User: What surface does this antibody Fv cover on its target, the Rhodobacter phage tail assembly chaperone protein (E, or 41 or 14)?

Target: MSRRGEGEAAFTFKGADYRLVIDFNALADFEDQIGENAFARLDRSLDVPLTAVEQRAFLWAALRDQHPQIDLRAAGKMVKAGRLAFRAALASFLAEPETGEEEEEEEGAGESGGGK

Starting design: VH: QVQLQQSDAELVKPGASVKISCKASGYTYRILVIHWVKQKPEQGLEWIGYIYIKYGWTKYNEKFKGKATLTADKSSSTAYMQLNSLTSEDSAVYFCKMNNNDYWGQGTTLTVSS VL: DIVMTQSQKFMSTSLGNRVSVTCKASQNVKENLAWFQQKPGQSPKTLIYSASKRHSGVPDRFTGSGSGTDFTLTINNVQSEDLAEYFCQQDFSSPETFGGGTKLEIK

The two are predicted to dock like this:
């Protein structure tokens, strides 16, 4: 089910598999697209959900590592299909280790735990 | 209870360096980003930069590049700010704070005096 | 850099009155604005975030309003413990910047 690294997830759209990677570059690309501080915006997303434009921008940014040929408009067509995978990737990217005090552990617990 | 505990006040000589710490505890936020802020009475509040503790990612106010270096120890949820080549203009109270919440550290007073 | 301007450095009022502290941004910051209270000798405390949302534990006599470039912090029924300095801050873009502050005196 969720045998992927932190900030990673996969989904299927029109019979093809797509892989999401939320890393430093994805965050930077998202910040460039929305024109404002990404961490500040993400913190507020619990109160003010991301707009359709912002969702597209972040999905696009997360696709670039594995699918650099996908542009913003193409990513926009995938938002609905990729919504759960994107939320899982984001949640695992933001999560703190449950019991670990040292390093980030790759745990297989990347299920429906939306960022808290 | 959420708490940001900063290291004690420092009295140092010009040209020295200092490292101020900020330990976070009791938090439940999913994003632990620590910001650093300088306060001088006549100059108000200035944002220095932030660090995302989980990965050590930083962003700096251009004004403080070269003056401040932000680091973190993820295992202890502690952020650090090193200030280099100190002058009297660096004398101030320095605060850490969490991103998008009301939790500020108690402040660390730095006095640079010959 | 986005300049945050608080045009009144000092305000004086009496207990029970209503005061408004203003903050103007040099460019559109949407609702990405916070208000902080700092009492003498203390750390700042967040009152309002996202321009109008009260932080937990903040009395409802504090309200924030505005968006874009013009923002107001309103303190209704001023209490003696409201003696403090009030700052606005934008976190729309880096560098994040603060207003110069408004000191509230209570007679």
């Amino acid at each position: 089910m969720s045998r992927r690294g932190e900030g990673e997830a996969a989904f299927t759209f029109k019979g093809a598999d797509y892989r999401l990677v939320i890393d430093f570059n994805a965050l930077a690309d998202f910040e460039d697209q929305i024109g404002e501080n990404a961490f500040a915006r993400l913190d507020r997303s619990l109160d003010v959900p991301l707009t359709a434009v912002e969702q597209r921008a972040f999905l696009w940014a997360a696709l670039r590592d594995q699918h650099p040929q996908i542009d913003l408009r193409a990513a926009g067509k995938m938002v609905k299909a990729g919504r759960l995978a994107f939320r899982a990737a984001l949640a695992s990217f933001l999560a703190e280790p449950e019991t670990g005090e040292e390093e980030e552990e790759e745990e297989g617990a990347g299920e429906s735990g939306g960022g808290k | 209870q959420v708490q940001l505990q900063q290291s004690d006040a420092e009295l140092v000589k010009p040209g020295a360096s200092v490292k101020i710490s900020c330990k976070a505890s009791g938090y439940t936020y999913r994003i632990l980003v620590i910001h650093w802020v300088k306060q001088k009475p006549e100059q108000g509040l200035e944002w220095i930069g932030y660090i995302y503790i989980k990965y050590g990612w930083t962003k700096y106010n251009e004004k403080f590049k070269g003056k401040a270096t932000l680091t973190a120890d993820k295992s202890s949820s502690t952020a650090y700010m090193q200030l280099n080549s100190l002058t009297s203009e660096d004398s101030a109270v320095y605060f850490c704070k969490m991103n998008n919440n009301d939790y500020w550290g108690q402040g660390t007073t730095l006095t640079v005096s010959s | 850099d986005i300049v945050m301007t608080q045009s009144q450095k000092f305000m004086s009022t009496s207990l029970g009155n209503r005061v408004s502290v203003t903050c103007k941004a040099s460019q559109n910051v949407k609702e990405n604005l916070a208000w902080f209270q700092q009492k003498p000798g203390q750390s700042p405390k967040t009152l309002i975030y996202s321009a109008s949302k009260r932080h937990s534990g903040v009395p409802d006599r504090f309200t924030g309003s505005g968006s874009g470039t013009d923002f107001t912090l309103t303190i209704n029924n001023v209490q003696s413990e409201d003696l403090a300095e009030y700052f606005c801050q934008q976190d729309f873009s880096s560098p994040e910047t603060f207003g110069g502050g408004t000191k509230l005196e209570i007679k």

Model: It covers a largely helical surface. The heavy chain sits on a hydrophobic patch around F39, F93 and L94, and the light chain on polar E36, N37 and R44. Target residues have no prefix, while binder residues carry H: or L: and are numbered sequentially along each chain. All structures are modelled, and binding effects are predicted from them rather than measured. Each trial alters the template, the best design so far.

User: What does L:D91->G/L:F92->L do in CDR-L3?

Model: The pair is computed to be unfavorable. Leucine preserves phenylalanine's contacts with E36 and N37, but glycine gives up aspartate's salt bridge to R44 and backbone hydrogen bond to N37. The binder shifts, perhaps because the loop loses an anchor and gains flexibility.

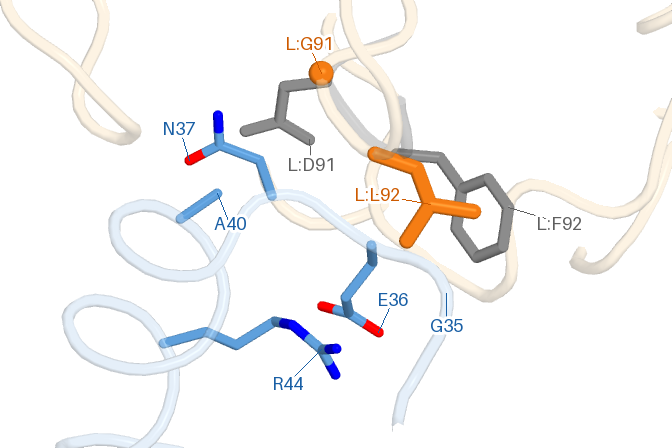
L:D91->G/L:F92->L near E36, N37 and R44, with old side chains gray, new ones orange and target residues blue. The close-ups each come from a single predicted structure, whose polar contacts are dashed; the text follows the consensus of the predictions, so the two can differ.

User: And H:V33->F/H:Y50->L/L:S94->Y?

Model: This is computed to be strongly unfavorable. Both new heavy-chain residues still meet F39, but the binder moves, and H:I31 and H:Y52 lose that ring. L:Y94 replaces serine's side-chain hydrogen bond to N37 with packing. The reshaped surface may fit F39 poorly.

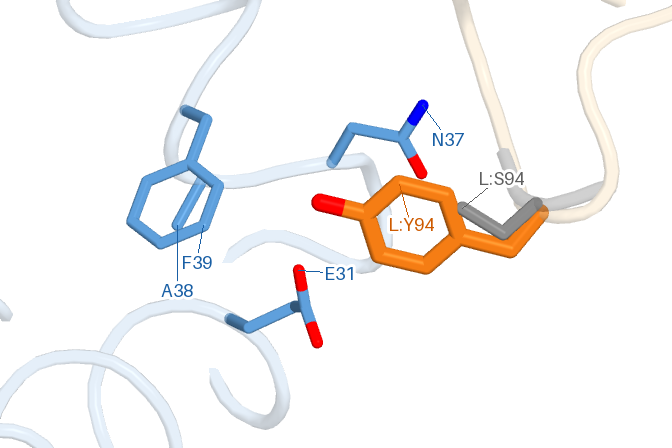
L:S94->Y near N37 and F39, with the old binder overlaid on the new pose.

User: How about H:T28->S/H:Y29->I/H:N100->S?

Model: These swaps are computed to be favorable and enter the template. In CDR-H1, H:28 stays out of steady contact and H:I29 newly grazes E96. In CDR-H3, serine surrenders asparagine's hydrogen bonds to A40 and D43. Elsewhere, L:N32 gains a hydrogen bond to R44 and L:K53 reaches D47, but the swapped residues' own contacts do not explain the improvement.

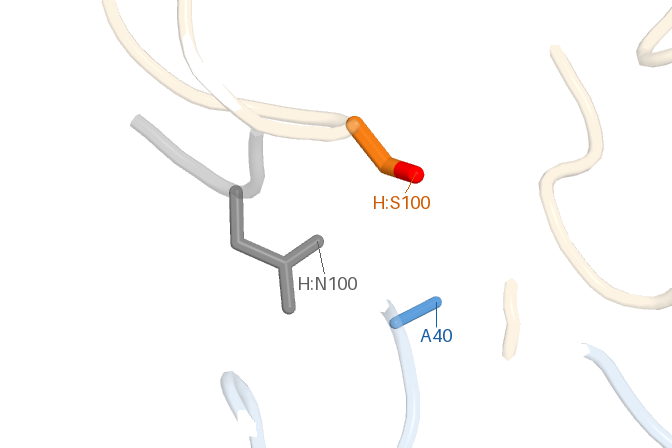
H:N100->S beside A40, with the old binder overlaid on the new pose.

User: What happens with L:S50->Y/L:E96->Y?

Model: The result is computed to be highly unfavorable. The tyrosines turn faint contacts into packing against R44 and N37, with a hydrogen bond to the latter. However, the binder shifts, breaking the L:K30 salt bridge to E36 and the L:N32 bond to R44. Large rings may crowd this polar network.

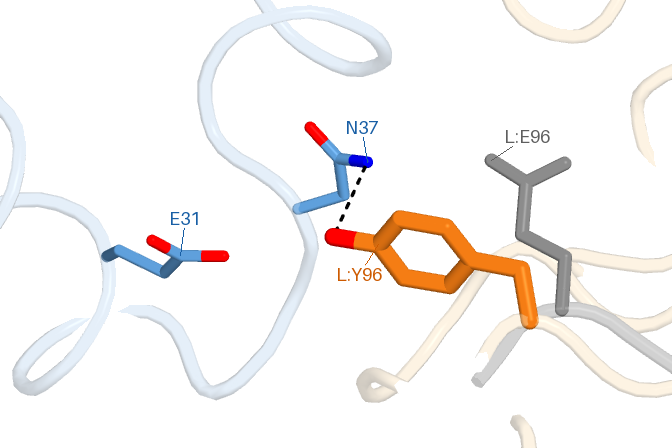
L:E96->Y near E31 and N37.

User: What about H:I31->V/H:Y55->D/L:D91->L?

Model: It is computed to be strongly unfavorable. No reliable placement emerges, so only the old contacts are informative: H:I31 lies against F39, L42 and L94, H:Y55 bonds to E6 and covers F93, and the L:D91 backbone bonds to N37. Reduced hydrophobic packing and an acid near E6 are plausible costs.

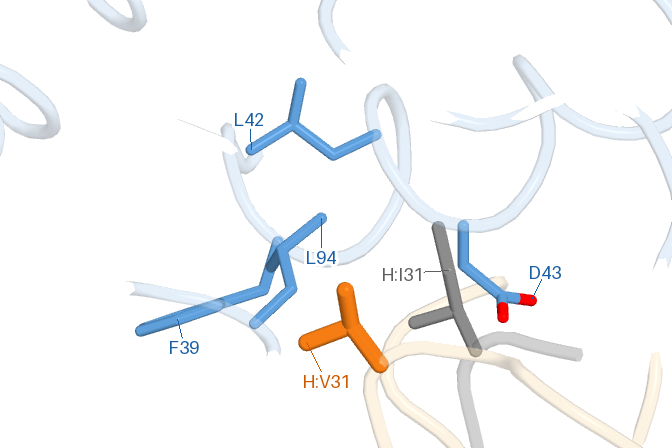
H:I31->V among F39, L42, D43 and L94.

User: And H:Y52->F/L:F92->R?

Model: This pair is computed to be very unfavorable, leaving the binder's position uncertain. Phenylalanine lacks the hydroxyl that bonds to the F93 backbone, and arginine replaces a ring resting on E36. Without dependable new contacts, neither swap can be singled out.

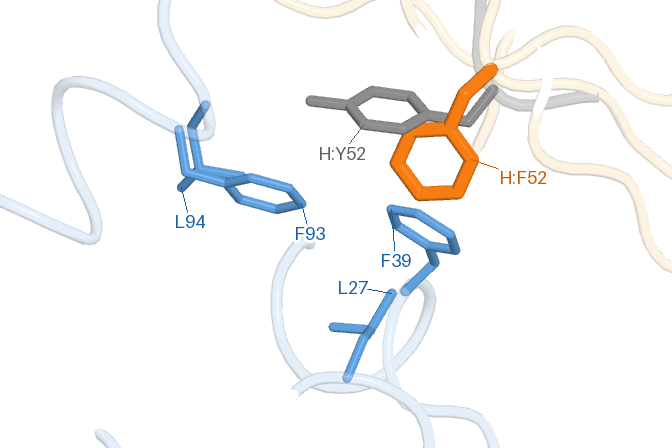
H:Y52->F near F39 and F93, with the variant overlaid on the earlier design's pose.

User: What does H:L32->K/H:Y52->F give?

Model: It is computed to be favorable and becomes the template. Where leucine only brushes E96, lysine packs against it and forms a salt bridge. H:F52 loses the hydrogen bond but still covers F39 and F93, suggesting that the ring matters more than the hydroxyl. CDR-H1 also gains contacts, H:I29 with L46 and H:R30 with D43. This casts suspicion on L:R92 in the previous trial.

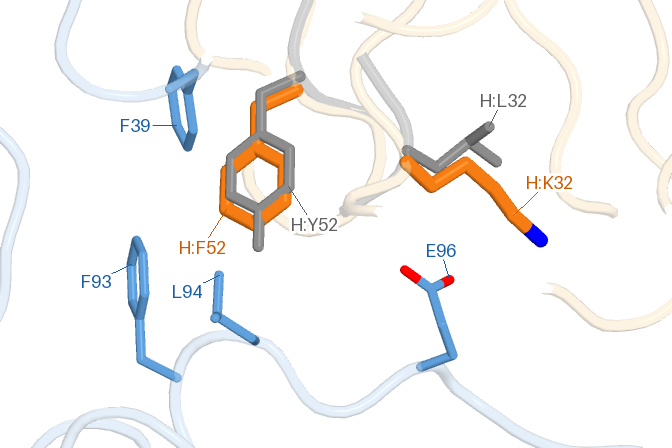
H:L32->K/H:Y52->F with F39, F93 and E96.

User: How does H:N99->K/L:K30->Y fare?

Model: It is computed to be markedly unfavorable, with no trustworthy arrangement of the complex. In the template, H:N99 packs against F39 and bonds to its backbone, while L:K30 pairs with E36. Tyrosine cannot supply that charge, and lysine may be too long for the space beside F39.

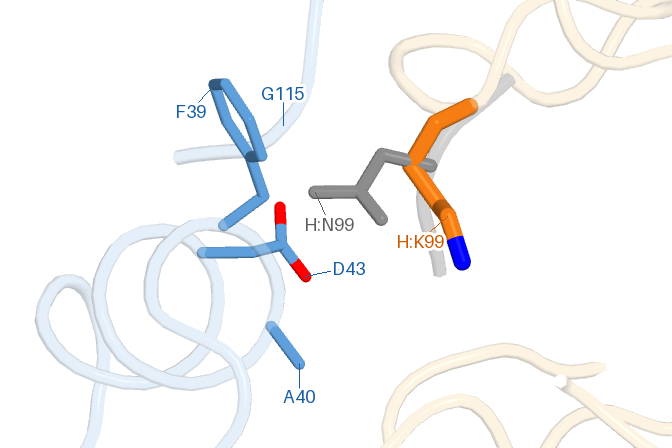
H:N99->K near F39, A40 and D43.

User: And H:F52->Y/H:Y55->R in CDR-H2?

Model: The effect is computed to be about neutral, so the template stays. Tyrosine restores the bond to the F93 backbone. Arginine still rests on F93 but bonds to the backbone of E6 instead of its side chain. H:N99 loses its bond to F39 and gains packing with D43, so these exchanges may cancel.

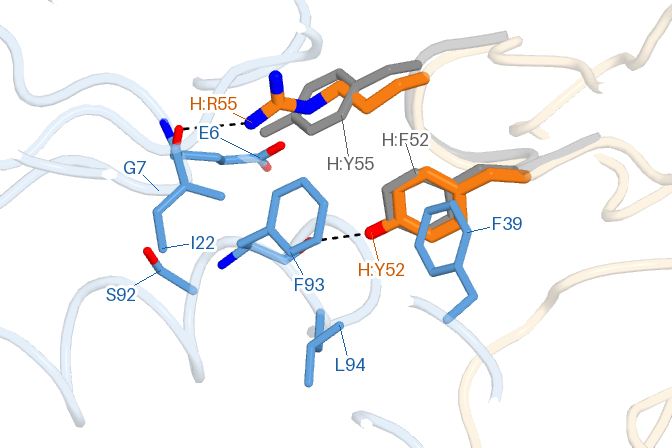
H:F52->Y/H:Y55->R near E6, F39 and F93.

User: What comes of H:V33->Y/H:Y50->R/H:F52->G?

Model: Together they are computed to be strongly unfavorable. H:Y33 retains contact with F39, but H:R50 hardly reaches it, and glycine removes the ring covering F39 and F93. The binder moves, pulling H:I31 off F39 and L42. Stripping aromatic cover from the hydrophobic patch is a likely cause.

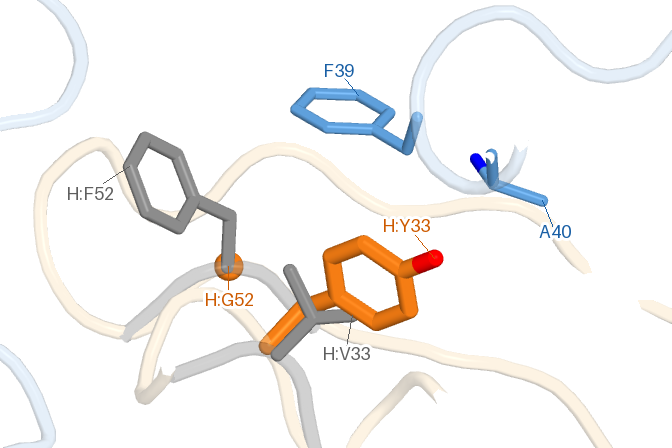
H:V33->Y/H:F52->G near F39 and A40, with the old binder overlaid on the new pose.

User: What about H:K32->S/H:N99->A?

Model: The smaller side chains are computed to be unfavorable. Serine offers E96 a hydrogen bond in place of packing and a salt bridge. Alanine touches D43 but loses asparagine's packing and hydrogen bond with F39. Either loss could matter.

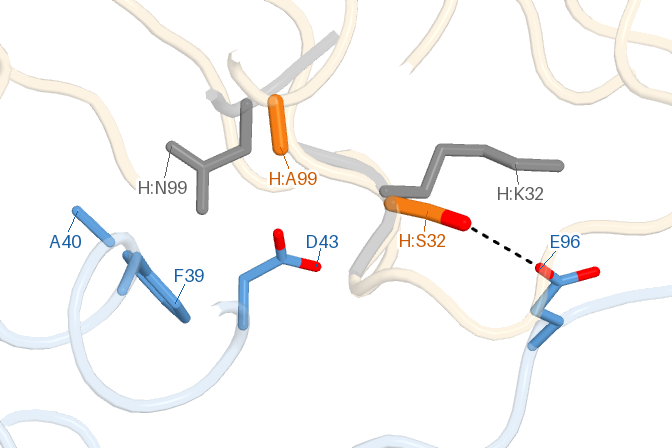
H:K32->S/H:N99->A with F39, D43 and E96.

User: And L:Y49->P/L:S93->Q?

Model: This trial is computed to be favorable, and both swaps join the template. Serine only skims N37, whereas the longer glutamine hydrogen-bonds to the G35 backbone. Framework position L:49 trades a faint contact with D47 for one with R44, and H:K32 loses its salt bridge to E96. The new bond may help, though proline's contribution cannot be separated.

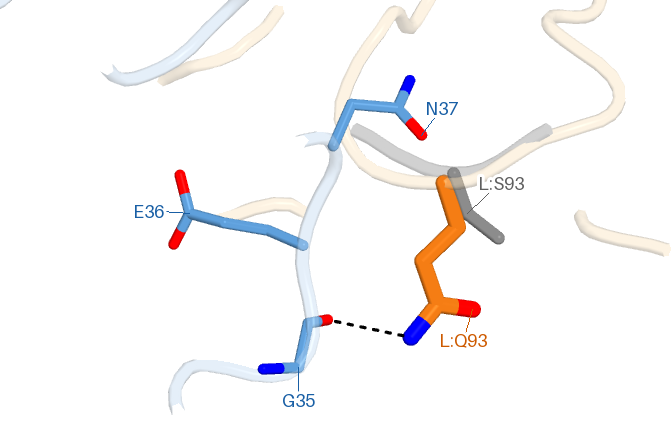
L:S93->Q beside G35, E36 and N37.

User: What does L:F92->H/L:Q93->T change?

Model: It is computed to be roughly neutral and is not carried forward. Histidine keeps the packing against E36 and the backbone bond to N37, although the binder shifts. Threonine loses the G35 bond, which suggests that bond is dispensable here.

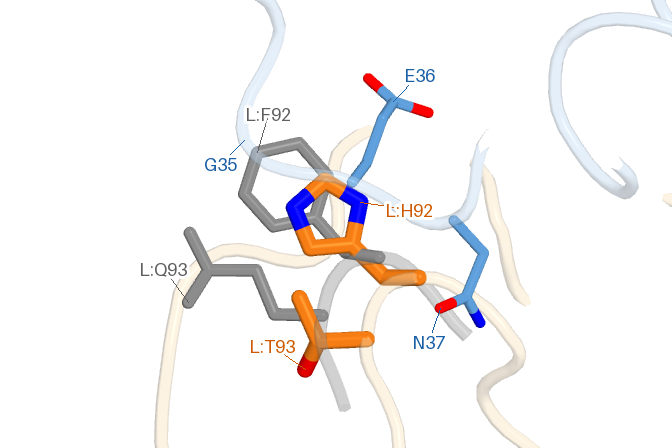
L:F92->H/L:Q93->T beside G35, E36 and N37.

User: How about H:I29->P/H:K32->F/H:K54->E?

Model: That combination is computed to be unfavorable. Proline leaves L46, and phenylalanine loses E96. Glutamate forfeits lysine's salt bridge to E6 and its hydrogen bonds to the backbones of S92, F93 and A95. An acid probably suits this site poorly, since it repels E6 and cannot donate hydrogen bonds to carbonyls.

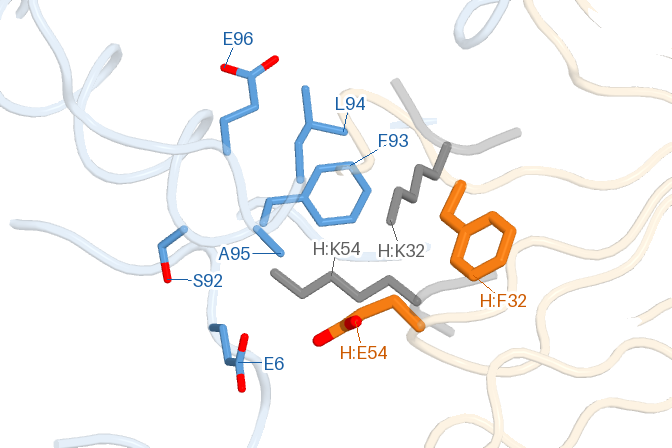
H:K32->F/H:K54->E near E6, S92, F93, A95 and E96.

User: And H:I29->F/H:K54->R/L:F92->K?

Model: These are computed to be unfavorable. Arginine preserves lysine's polar contacts but not its packing against A95, and H:F29 scarcely meets L46. L:K92 keeps the old contacts and adds a bond to G35, while L:Q93 loses its own and L:K53 stops packing against D47. Looser packing in the shifted complex may be responsible.

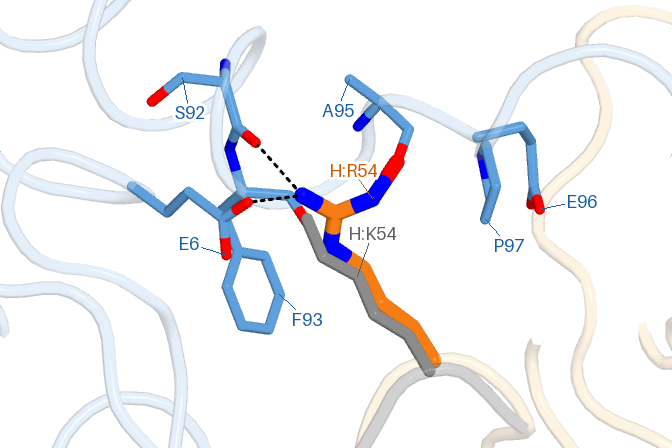
H:K54->R near E6, F93 and A95, with the old binder overlaid on the new pose.

User: What follows from H:N99->S/L:F92->V?

Model: The outcome is computed to be unfavorable. Serine seems too short to keep asparagine's hydrogen bonds to F39 and D43. Valine retains the contacts with E36 and N37, but its neighbours suffer: L:Q93 loses its bond to G35, and L:S94 its backbone bond to N37.

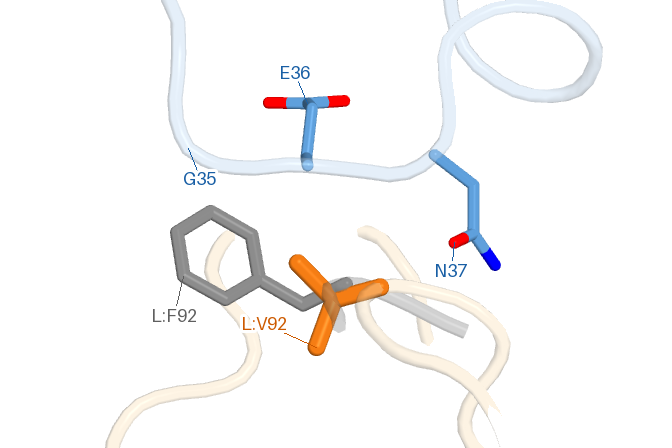
L:F92->V beside G35, E36 and N37.

User: And H:R30->H/L:E96->R?

Model: This pair is computed to be unfavorable. H:R30 forms salt bridges with D43 and D47 and lies along L46, whereas the shorter, mostly neutral histidine holds only D43. L:R96 makes firmer contact with N37 than glutamate does, and the binder shifts. Lost charge pairing is a plausible cost.

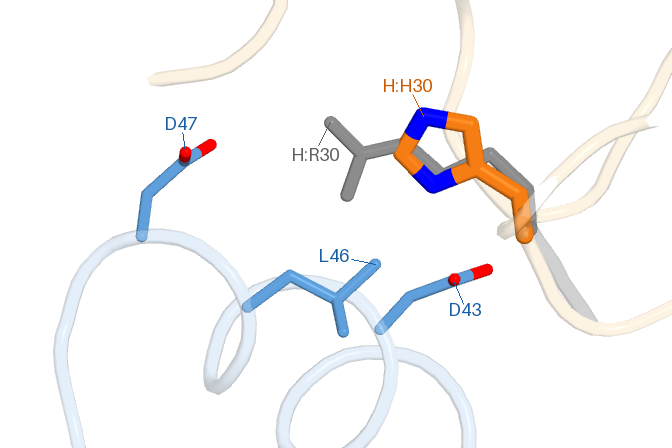
H:R30->H near D43, L46 and D47.

User: Which design comes out best overall?

Model: The template carrying H:T28->S/H:Y29->I/H:L32->K/H:Y52->F/H:N100->S/L:Y49->P/L:S93->Q is computed to be far more favorable than the start, with a confidently predicted interface.

Final design: VH: QVQLQQSDAELVKPGASVKISCKASGYSIRIKVIHWVKQKPEQGLEWIGYIFIKYGWTKYNEKFKGKATLTADKSSSTAYMQLNSLTSEDSAVYFCKMNSNDYWGQGTTLTVSS VL: DIVMTQSQKFMSTSLGNRVSVTCKASQNVKENLAWFQQKPGQSPKTLIPSASKRHSGVPDRFTGSGSGTDFTLTINNVQSEDLAEYFCQQDFQSPETFGGGTKLEIK

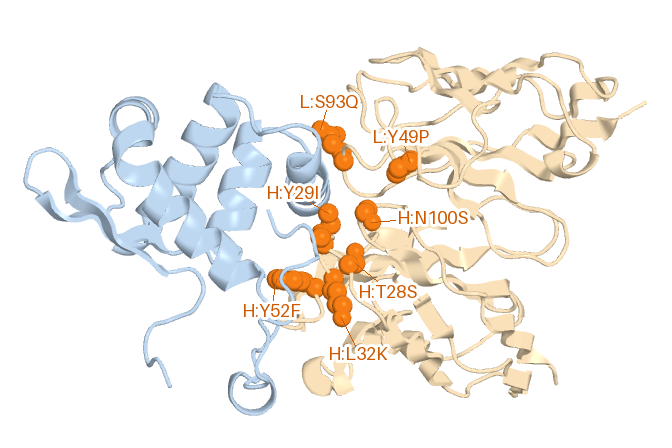
The whole final complex, with the target pale blue, the binder pale orange and side chains that differ from the start as orange spheres.

User: What does this target want from a binder?

Model: The predictions favor hydrophobic cover over F39, F93 and their neighbours, from aliphatic H:I31 and H:V33 and aromatic H:Y50, H:F52 and H:W57. Around that core, they favor positive side chains facing acids: H:R30 at D43 and D47, H:K54 at E6, H:K32 near E96, H:K59 at E31 and L:K30 at E36. Compact polar residues complete the fit, with H:N99 at F39 and D43, L:D91 at R44 and L:S94 at N37, alongside a ring at L:92 against E36.

Because the swaps come in groups, individual preferences remain inferences. The predictions argue against stripping rings from the core, removing or reversing the surrounding charges, resizing H:N99, and putting bulky side chains at L:50, L:94 or L:96, beside R44 and N37.